User: The target is a nucleotidyltransferase domain-containing protein from Thermoproteaceae.

Target sequence: MSYKVPGLEEFPWADYSVEFAILFGSRAGGRLVKGDWDIAVWLSDQDKYADLLTALAKFLNVREELIDLIPLNYRLPCVLIIEIFRHRPVYVRDIERYLDIRFRLQNPCIDFFISRRVLGLGEPPWRL

Starting antibody Fv: VH: QVQLVQSGAEVKKPGASVKVSCKGSGYNFKHYLMHWVRQAPGQRLEWIGEITPFHGYTRYNQKFKGRVTLTVDISASTAYMELSSLRSEDTAVYYCARDNYNDLKLDIWGQGTLVTVSS VL: DVVMTQSPLSLPVTPGEPASISCRSSQSLLEYYGADFLNWYLQKPGQSPQLLIYGVSNRASGVPDRFSGSGSGTDFTLKISRVEAEDVGVYYCMQASFDPDTFGQGTKVEIK

Computed backbone of the complex, before any changes:
Amino acid sequence: MSYKVPGLEEFPWADYSVEFAILFGSRAGGRLVKGDWDIAVWLSDQDKYADLLTALAKFLNVREELIDLIPLNYRLPCVLIIEIFRHRPVYVRDIERYLDIRFRLQNPCIDFFISRRVLGLGEPPWRL
Amino acid sequence: QVQLVQSGAEVKKPGASVKVSCKGSGYNFKHYLMHWVRQAPGQRLEWIGEITPFHGYTRYNQKFKGRVTLTVDISASTAYMELSSLRSEDTAVYYCARDNYNDLKLDIWGQGTLVTVSS
Amino acid sequence: DVVMTQSPLSLPVTPGEPASISCRSSQSLLEYYGADFLNWYLQKPGQSPQLLIYGVSNRASGVPDRFSGSGSGTDFTLKISRVEAEDVGVYYCMQASFDPDTFGQGTKVEIK
Repeated sequence: MSYKVPGLEEFPWADYSVEFAILFGSRAGGRLVKGDWDIAVWLSDQDKYADLLTALAKFLNVREELIDLIPLNYRLPCVLIIEIFRHRPVYVRDIERYLDIRFRLQNPCIDFFISRRVLGLGEPPWRL
Repeated sequence: QVQLVQSGAEVKKPGASVKVSCKGSGYNFKHYLMHWVRQAPGQRLEWIGEITPFHGYTRYNQKFKGRVTLTVDISASTAYMELSSLRSEDTAVYYCARDNYNDLKLDIWGQGTLVTVSS
Repeated sequence: DVVMTQSPLSLPVTPGEPASISCRSSQSLLEYYGADFLNWYLQKPGQSPQLLIYGVSNRASGVPDRFSGSGSGTDFTLKISRVEAEDVGVYYCMQASFDPDTFGQGTKVEIK
């Protein structure tokens, strides 16, 4: 019997303009730790954020304050981009678009760390 | 109605500092980047920097590094730009502009704040 | 810094005629993200800039279809199929592919 985050794949992500969603942080490892739900999303409509957060809180049966819902964008710090994309998405609308967006977000971070380019695809030295 | 409303015009002496505010309304302030852009009289637009209110992360044009500080007060839906060690060359209209960060576009602009630096 | 160069810098037009503005970058805007983040803004007299086109060719909300953008890499064009009196102002291209973001010099469009 393996532990999984129940039901996040079944959440109606598309209704909120989500193209893909990634659970990361401590809950991605299946550890039931009191703390935030760390969820990164690519939103095609930024105005859906508040409705998405409310719907996720209701779906997970937690208060909104316990969800750290992170809208992905081109200006996030590389350390955060690298951490998020260590994890497989819980939802993908279009695999080719996910890979395209992932490449666009990761590629500059890999090039920035040329002497550490394997870290964008392997284990980084800053992992704790 | 999505709006960015900036603080009023300022007159400063060289060496002083100025802090311009930009209040957003009609949208979820936390989820859009805020940029600052200036325009000196008769000159092109010049990008100053950006702040991501969700995380507080900033990126500055190196031309202004050490003199500019961008901050936000999320509970007040307000962004701030502080520029220190003012010079006469800093005389410009200062704009805040919202970024729809998926497309890297400045889709809503404030009305501008004239900062005049004179001795 | 990526230098954005507009041509012409002044564009007197007759209403009803087409207009075309060129924007060239000093390096390919595809190099950083693999996508061109090239935008066009209009600053009407006495107003703040307003977004016309983003990502080379996408019209912003409420922008008439007489405005179109095209190009890739280093060469970009804004076209106005039929200029109207309300289109006067200074047009700027802007790139967001490289740090820092940079603007062109502006092209002043005015009725002759």

All structures and binding changes here are computed predictions, not laboratory measurements.

With each chain numbered sequentially, VH E50 lies against target R75 and forms a salt bridge with it. What happens to predicted affinity when VH E50M is introduced?

Advisor: Predicted affinity falls, so the starting design remains the running best. The mutant cannot be placed reliably on the target. Methionine is uncharged, so losing the salt bridge is the likely cause.

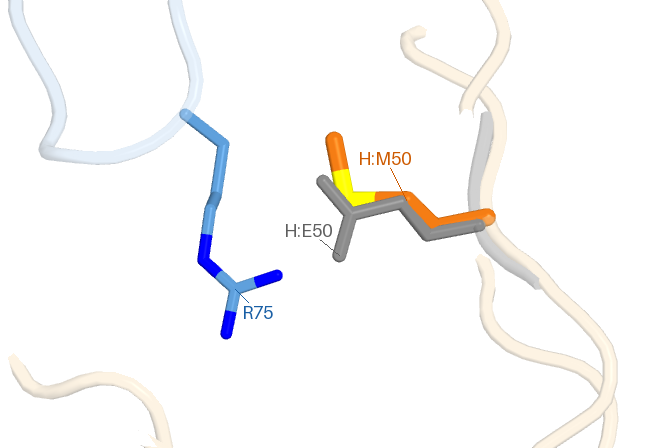
VH E50M is overlaid on the earlier design's pose, with the old side chain gray, the new one orange and target R75 blue. Throughout, dashed lines are the polar contacts of just the one model drawn; the text counts only contacts that most of the models share.

User: VH H31 rests against target Y49. Verdict on VH H31F?

Advisor: Predicted to be beneficial, and it becomes the running best. Phenylalanine still meets Y49. Elsewhere, the VL E31 backbone gains a hydrogen bond to target N107 and VL Y33 reaches target R104, while VH F54 loses target L69. The benefit may owe as much to these shifts as to the more hydrophobic ring.

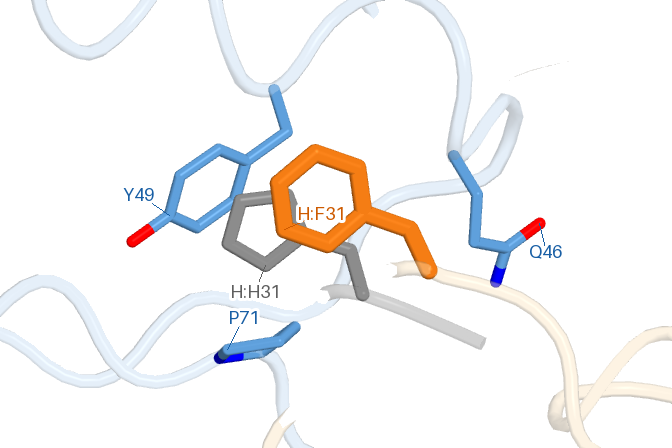
VH H31F is shown with target Q46, Y49 and P71.

User: VH L104 sits against target Y74 and R75. Give me a call on VH L104R: keep, cut, or indifferent?

Advisor: Cut; predicted binding worsens sharply, and no dependable pose emerges. Arginine probably spoils a nonpolar contact while bringing a like charge toward R75.

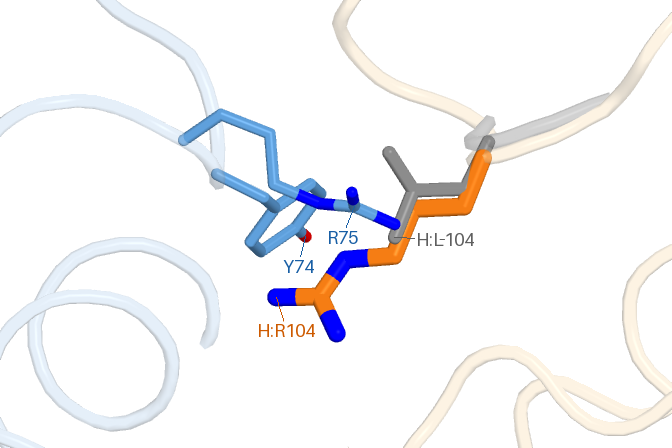
VH L104R is overlaid on the earlier design's pose beside target Y74 and R75.

User: VL F37 also contacts target Y74. If we make VL F37I, do we lose predicted affinity?

Advisor: Yes, predicted affinity falls steeply, and the binding arrangement becomes uncertain. The shorter, branched isoleucine likely cannot replace an aromatic ring against Y74.

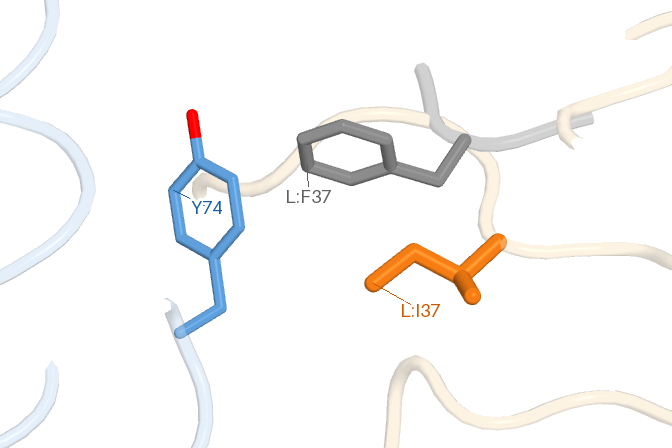
VL F37I is shown with target Y74.

User: VL Y33 touches target Y74, R104 and P108, and hydrogen-bonds to R75 and the Y74 backbone. What would you expect VL Y33R to do to binding, if anything?

Advisor: I would expect it to weaken binding greatly. There is no trustworthy pose, but arginine plausibly sacrifices the ring's fit and is repelled by target R75 and R104.

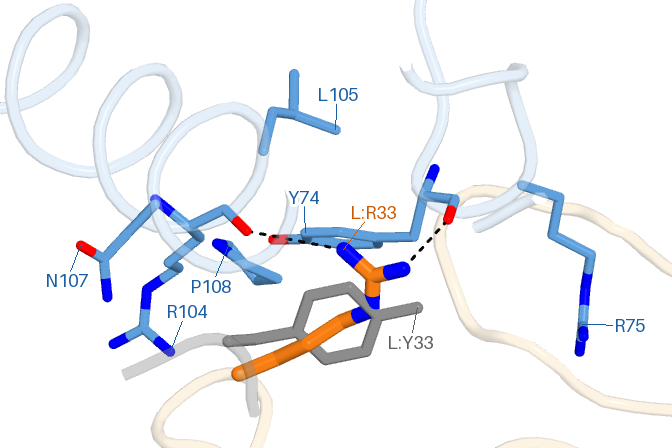
VL Y33R appears among target Y74, R75, R104 and P108.

User: On the other chain, VH L33 leans on target R75. What happens to predicted affinity with VH L33Y?

Advisor: Predicted affinity drops a long way, leaving the complex poorly defined. Tyrosine may be too bulky for the space beside R75.

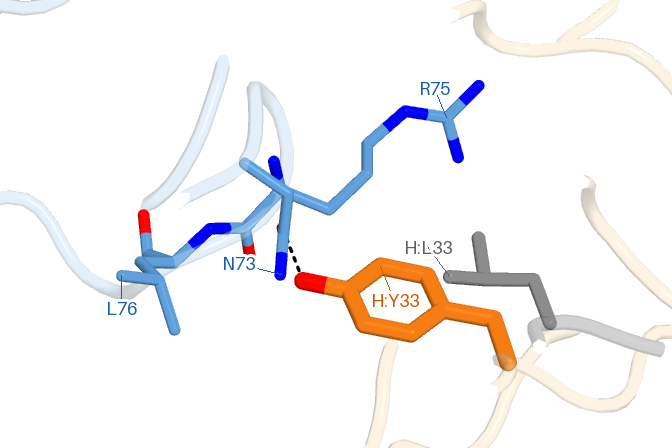
VH L33Y is shown with target N73, R75 and L76.

User: Back to VH L104, which contacts target Y74 and R75. Verdict on VH L104D?

Advisor: Strongly detrimental in the prediction, with no reliable placement. Aspartate could in principle pair with R75, yet both charges fare badly here, which suggests that leucine's nonpolar bulk is what matters.

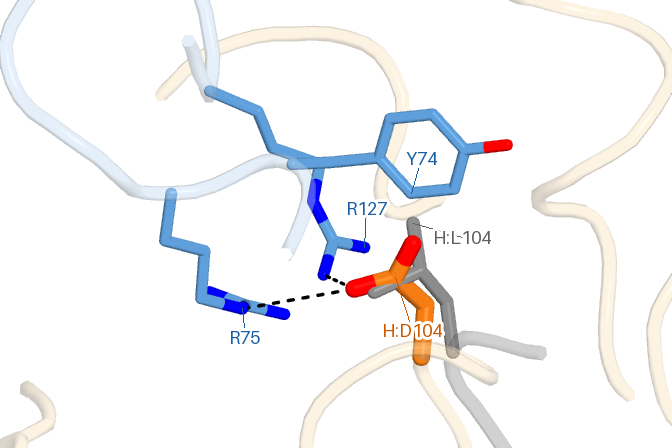
VH L104D appears beside target Y74, R75 and R127.

User: VL Y33 has its ring against target Y74, R104 and P108, plus its hydrogen bonds. Keep, cut, or indifferent on VL Y33V?

Advisor: Cut; modelled binding is far worse, and the pose is unresolved. Valine is hydrophobic, but probably too short to span this patch, and it has no hydroxyl.

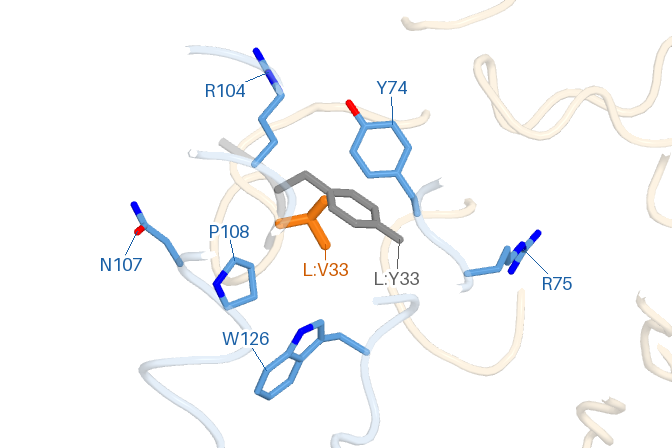
VL Y33V is shown with target Y74, R75, R104 and P108.

User: If we make VL Y33W, putting a different aromatic ring at those same contacts, do we lose predicted affinity?

Advisor: Yes, computed affinity falls heavily, again without a credible pose. Taken with arginine and valine, this suggests that the site depends on tyrosine's particular size and hydroxyl. The running best still carries only VH H31F.

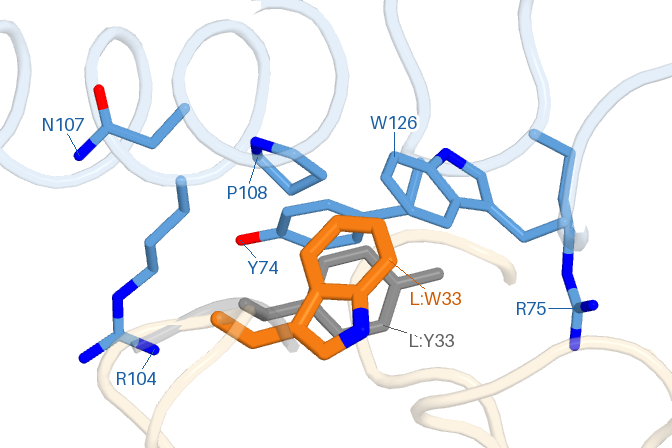
VL Y33W appears among target Y74, R75, R104 and P108.

User: VH Y101 lies against target Q46 and N73. What would you expect VH Y101G to do to binding?

Advisor: It is predicted to strengthen binding greatly, and it joins VH H31F in the running best. Glycine forms a backbone-to-backbone hydrogen bond with target Y74, and the VH N100 backbone gains one to target Q46. Removing the ring likely gives CDR-H3 the room and flexibility to bring its main chain against the target.

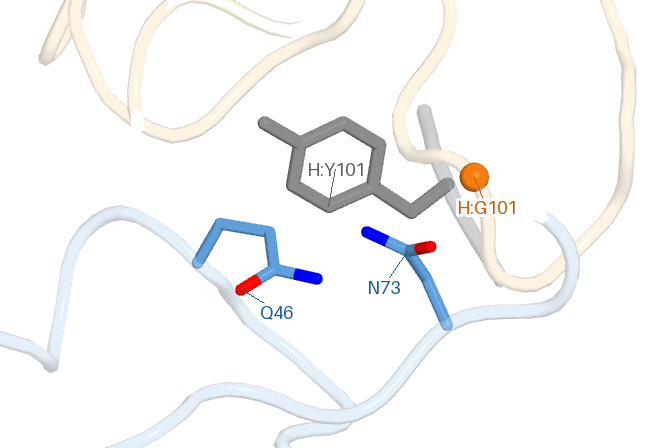
VH Y101G is shown with target Q46 and N73.

User: VL A35 touches target R104. What happens to predicted affinity when VL A35Y is introduced?

Advisor: Predicted affinity holds about steady, so the mutation is not carried forward. Tyrosine contacts R104 too, and VH N28 picks up a contact with target D47. There seems to be room for a ring, but little reward.

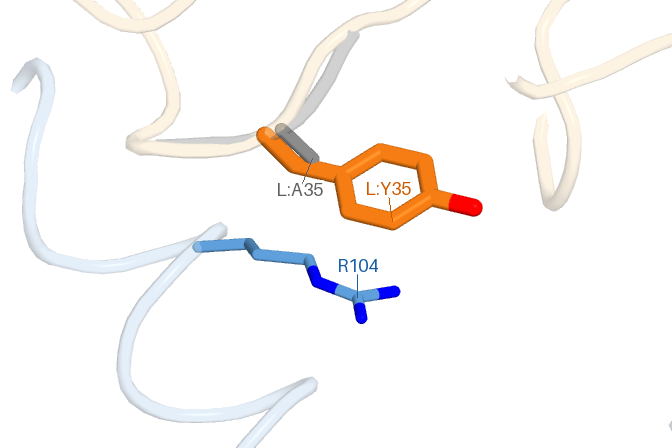
VL A35Y appears beside target R104.

User: VH F31 now touches target Y49 and P71. Verdict on the reversion VH F31H?

Advisor: Neutral in the prediction, so phenylalanine stays. Histidine keeps Y49 and gives up P71. The contacts do not explain why phenylalanine's earlier advantage disappears, though it may matter less once VH G101 is present.

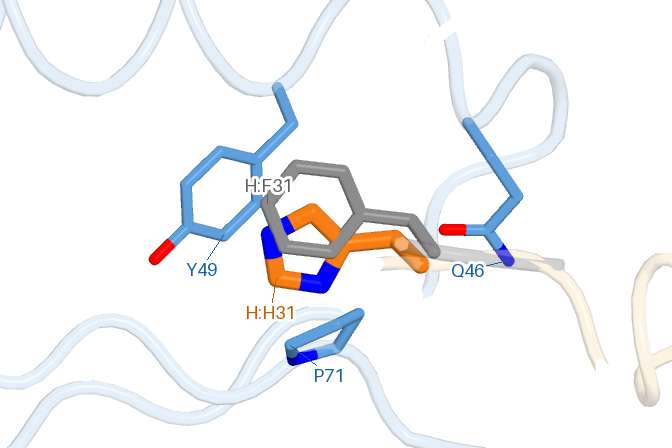
VH F31H is shown with target Q46, Y49 and P71.

User: VH N100 hydrogen-bonds through its backbone to target Q46. Your call on VH N100D: keep, cut, or indifferent?

Advisor: Indifferent; computed binding is essentially flat, and asparagine stays. Aspartate only grazes Q46, which suggests that this hydrogen bond contributes little by itself.

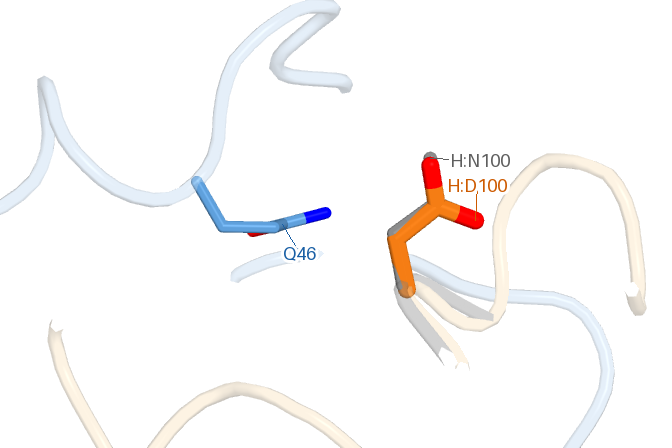
VH N100D appears beside target Q46.

User: VH T52 makes no consistent contact with the target. If we make VH T52D, do we lose predicted affinity?

Advisor: No, we are predicted to gain it, and the mutation enters the running best. Aspartate hydrogen-bonds to target N73. Nearby, VH H55 now meets target P71 and hydrogen-bonds to its backbone, while VH Y57 reaches target L76. The carboxylate, a good acceptor for asparagine's amide, may anchor CDR-H2 more snugly.

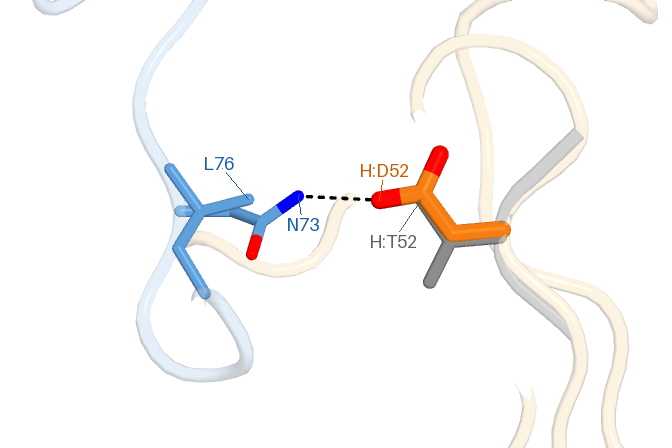
VH T52D is shown with target N73 and L76.

User: VH F54 rests on target Y49 and P71. What would you expect VH F54I to do to binding?

Advisor: I would expect weaker binding, so phenylalanine stays. Isoleucine keeps Y49 but loses P71, while VH R59 gains a contact with target R75. A flat ring probably bridges the tyrosine and proline better than a branched chain does.

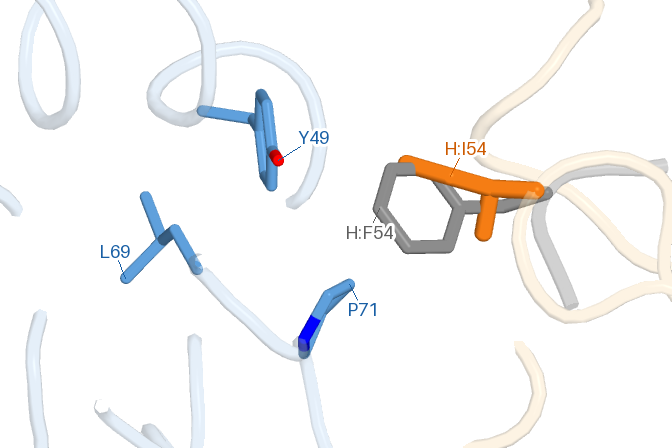
VH F54I appears among target Y49, L69 and P71.

User: VL A35 still touches target R104. Verdict on VL A35Y with VH D52 in place?

Advisor: Predicted to be neutral, so alanine stays. Tyrosine again simply contacts R104, and its extra surface apparently adds little in either background.

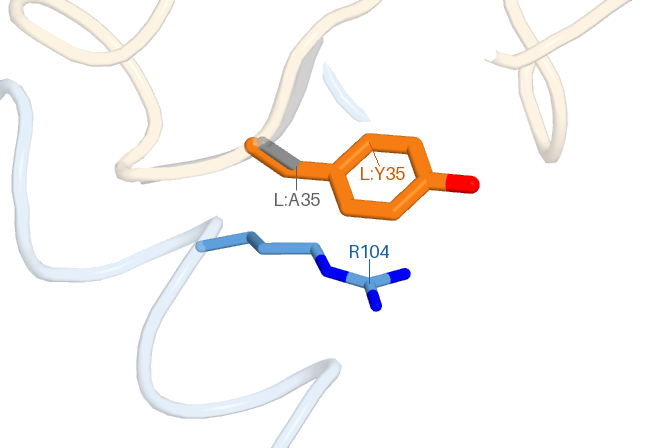
VL A35Y is shown with target R104.

User: Which design ranks highest overall?

Advisor: The one carrying VH H31F+T52D+Y101G. It is predicted to bind far better than the start, with a confidently modelled interface.

Its sequence: VH: QVQLVQSGAEVKKPGASVKVSCKGSGYNFKFYLMHWVRQAPGQRLEWIGEIDPFHGYTRYNQKFKGRVTLTVDISASTAYMELSSLRSEDTAVYYCARDNGNDLKLDIWGQGTLVTVSS VL: DVVMTQSPLSLPVTPGEPASISCRSSQSLLEYYGADFLNWYLQKPGQSPQLLIYGVSNRASGVPDRFSGSGSGTDFTLKISRVEAEDVGVYYCMQASFDPDTFGQGTKVEIK

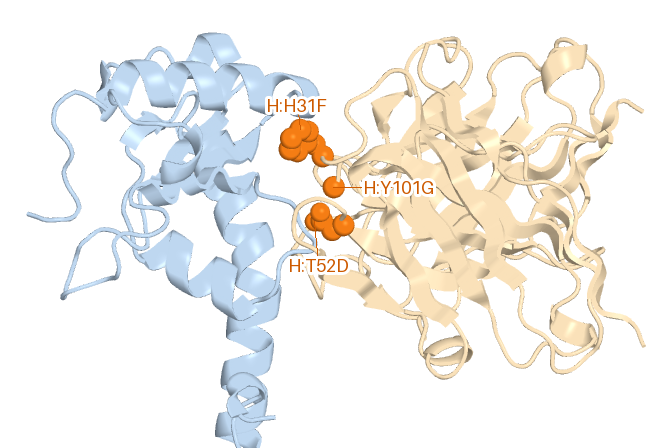
The whole final complex shows the target in pale blue and the binder in pale orange, with orange spheres marking VH H31F+T52D+Y101G.

User: What does this target want from a binder?

Advisor: The predictions favor a close fit around target N73, Y74 and R75. At R75, they favor an acidic VH E50 and the modest bulk of VH L33. VL D101 also forms a salt bridge there, though no mutant tests it. Around Y74, they favor nonpolar VH L104, aromatic VL F37 and VL Y33, whose tyrosine also reaches target R104 and P108.

They also favor glycine at VH 101 for a backbone approach to target Y74, aspartate at VH 52 to hydrogen-bond with target N73, and an aromatic VH F54 across target Y49 and P71. Phenylalanine at VH 31 helps in only one of the two backgrounds, while VH N100D and VL A35Y make little difference.

The changes they argue against are removing the charge at VH 50, adding either charge at VH 104, enlarging VH L33 to tyrosine, trading the ring at VH 54 or VL 37 for isoleucine, and replacing VL Y33, even with tryptophan.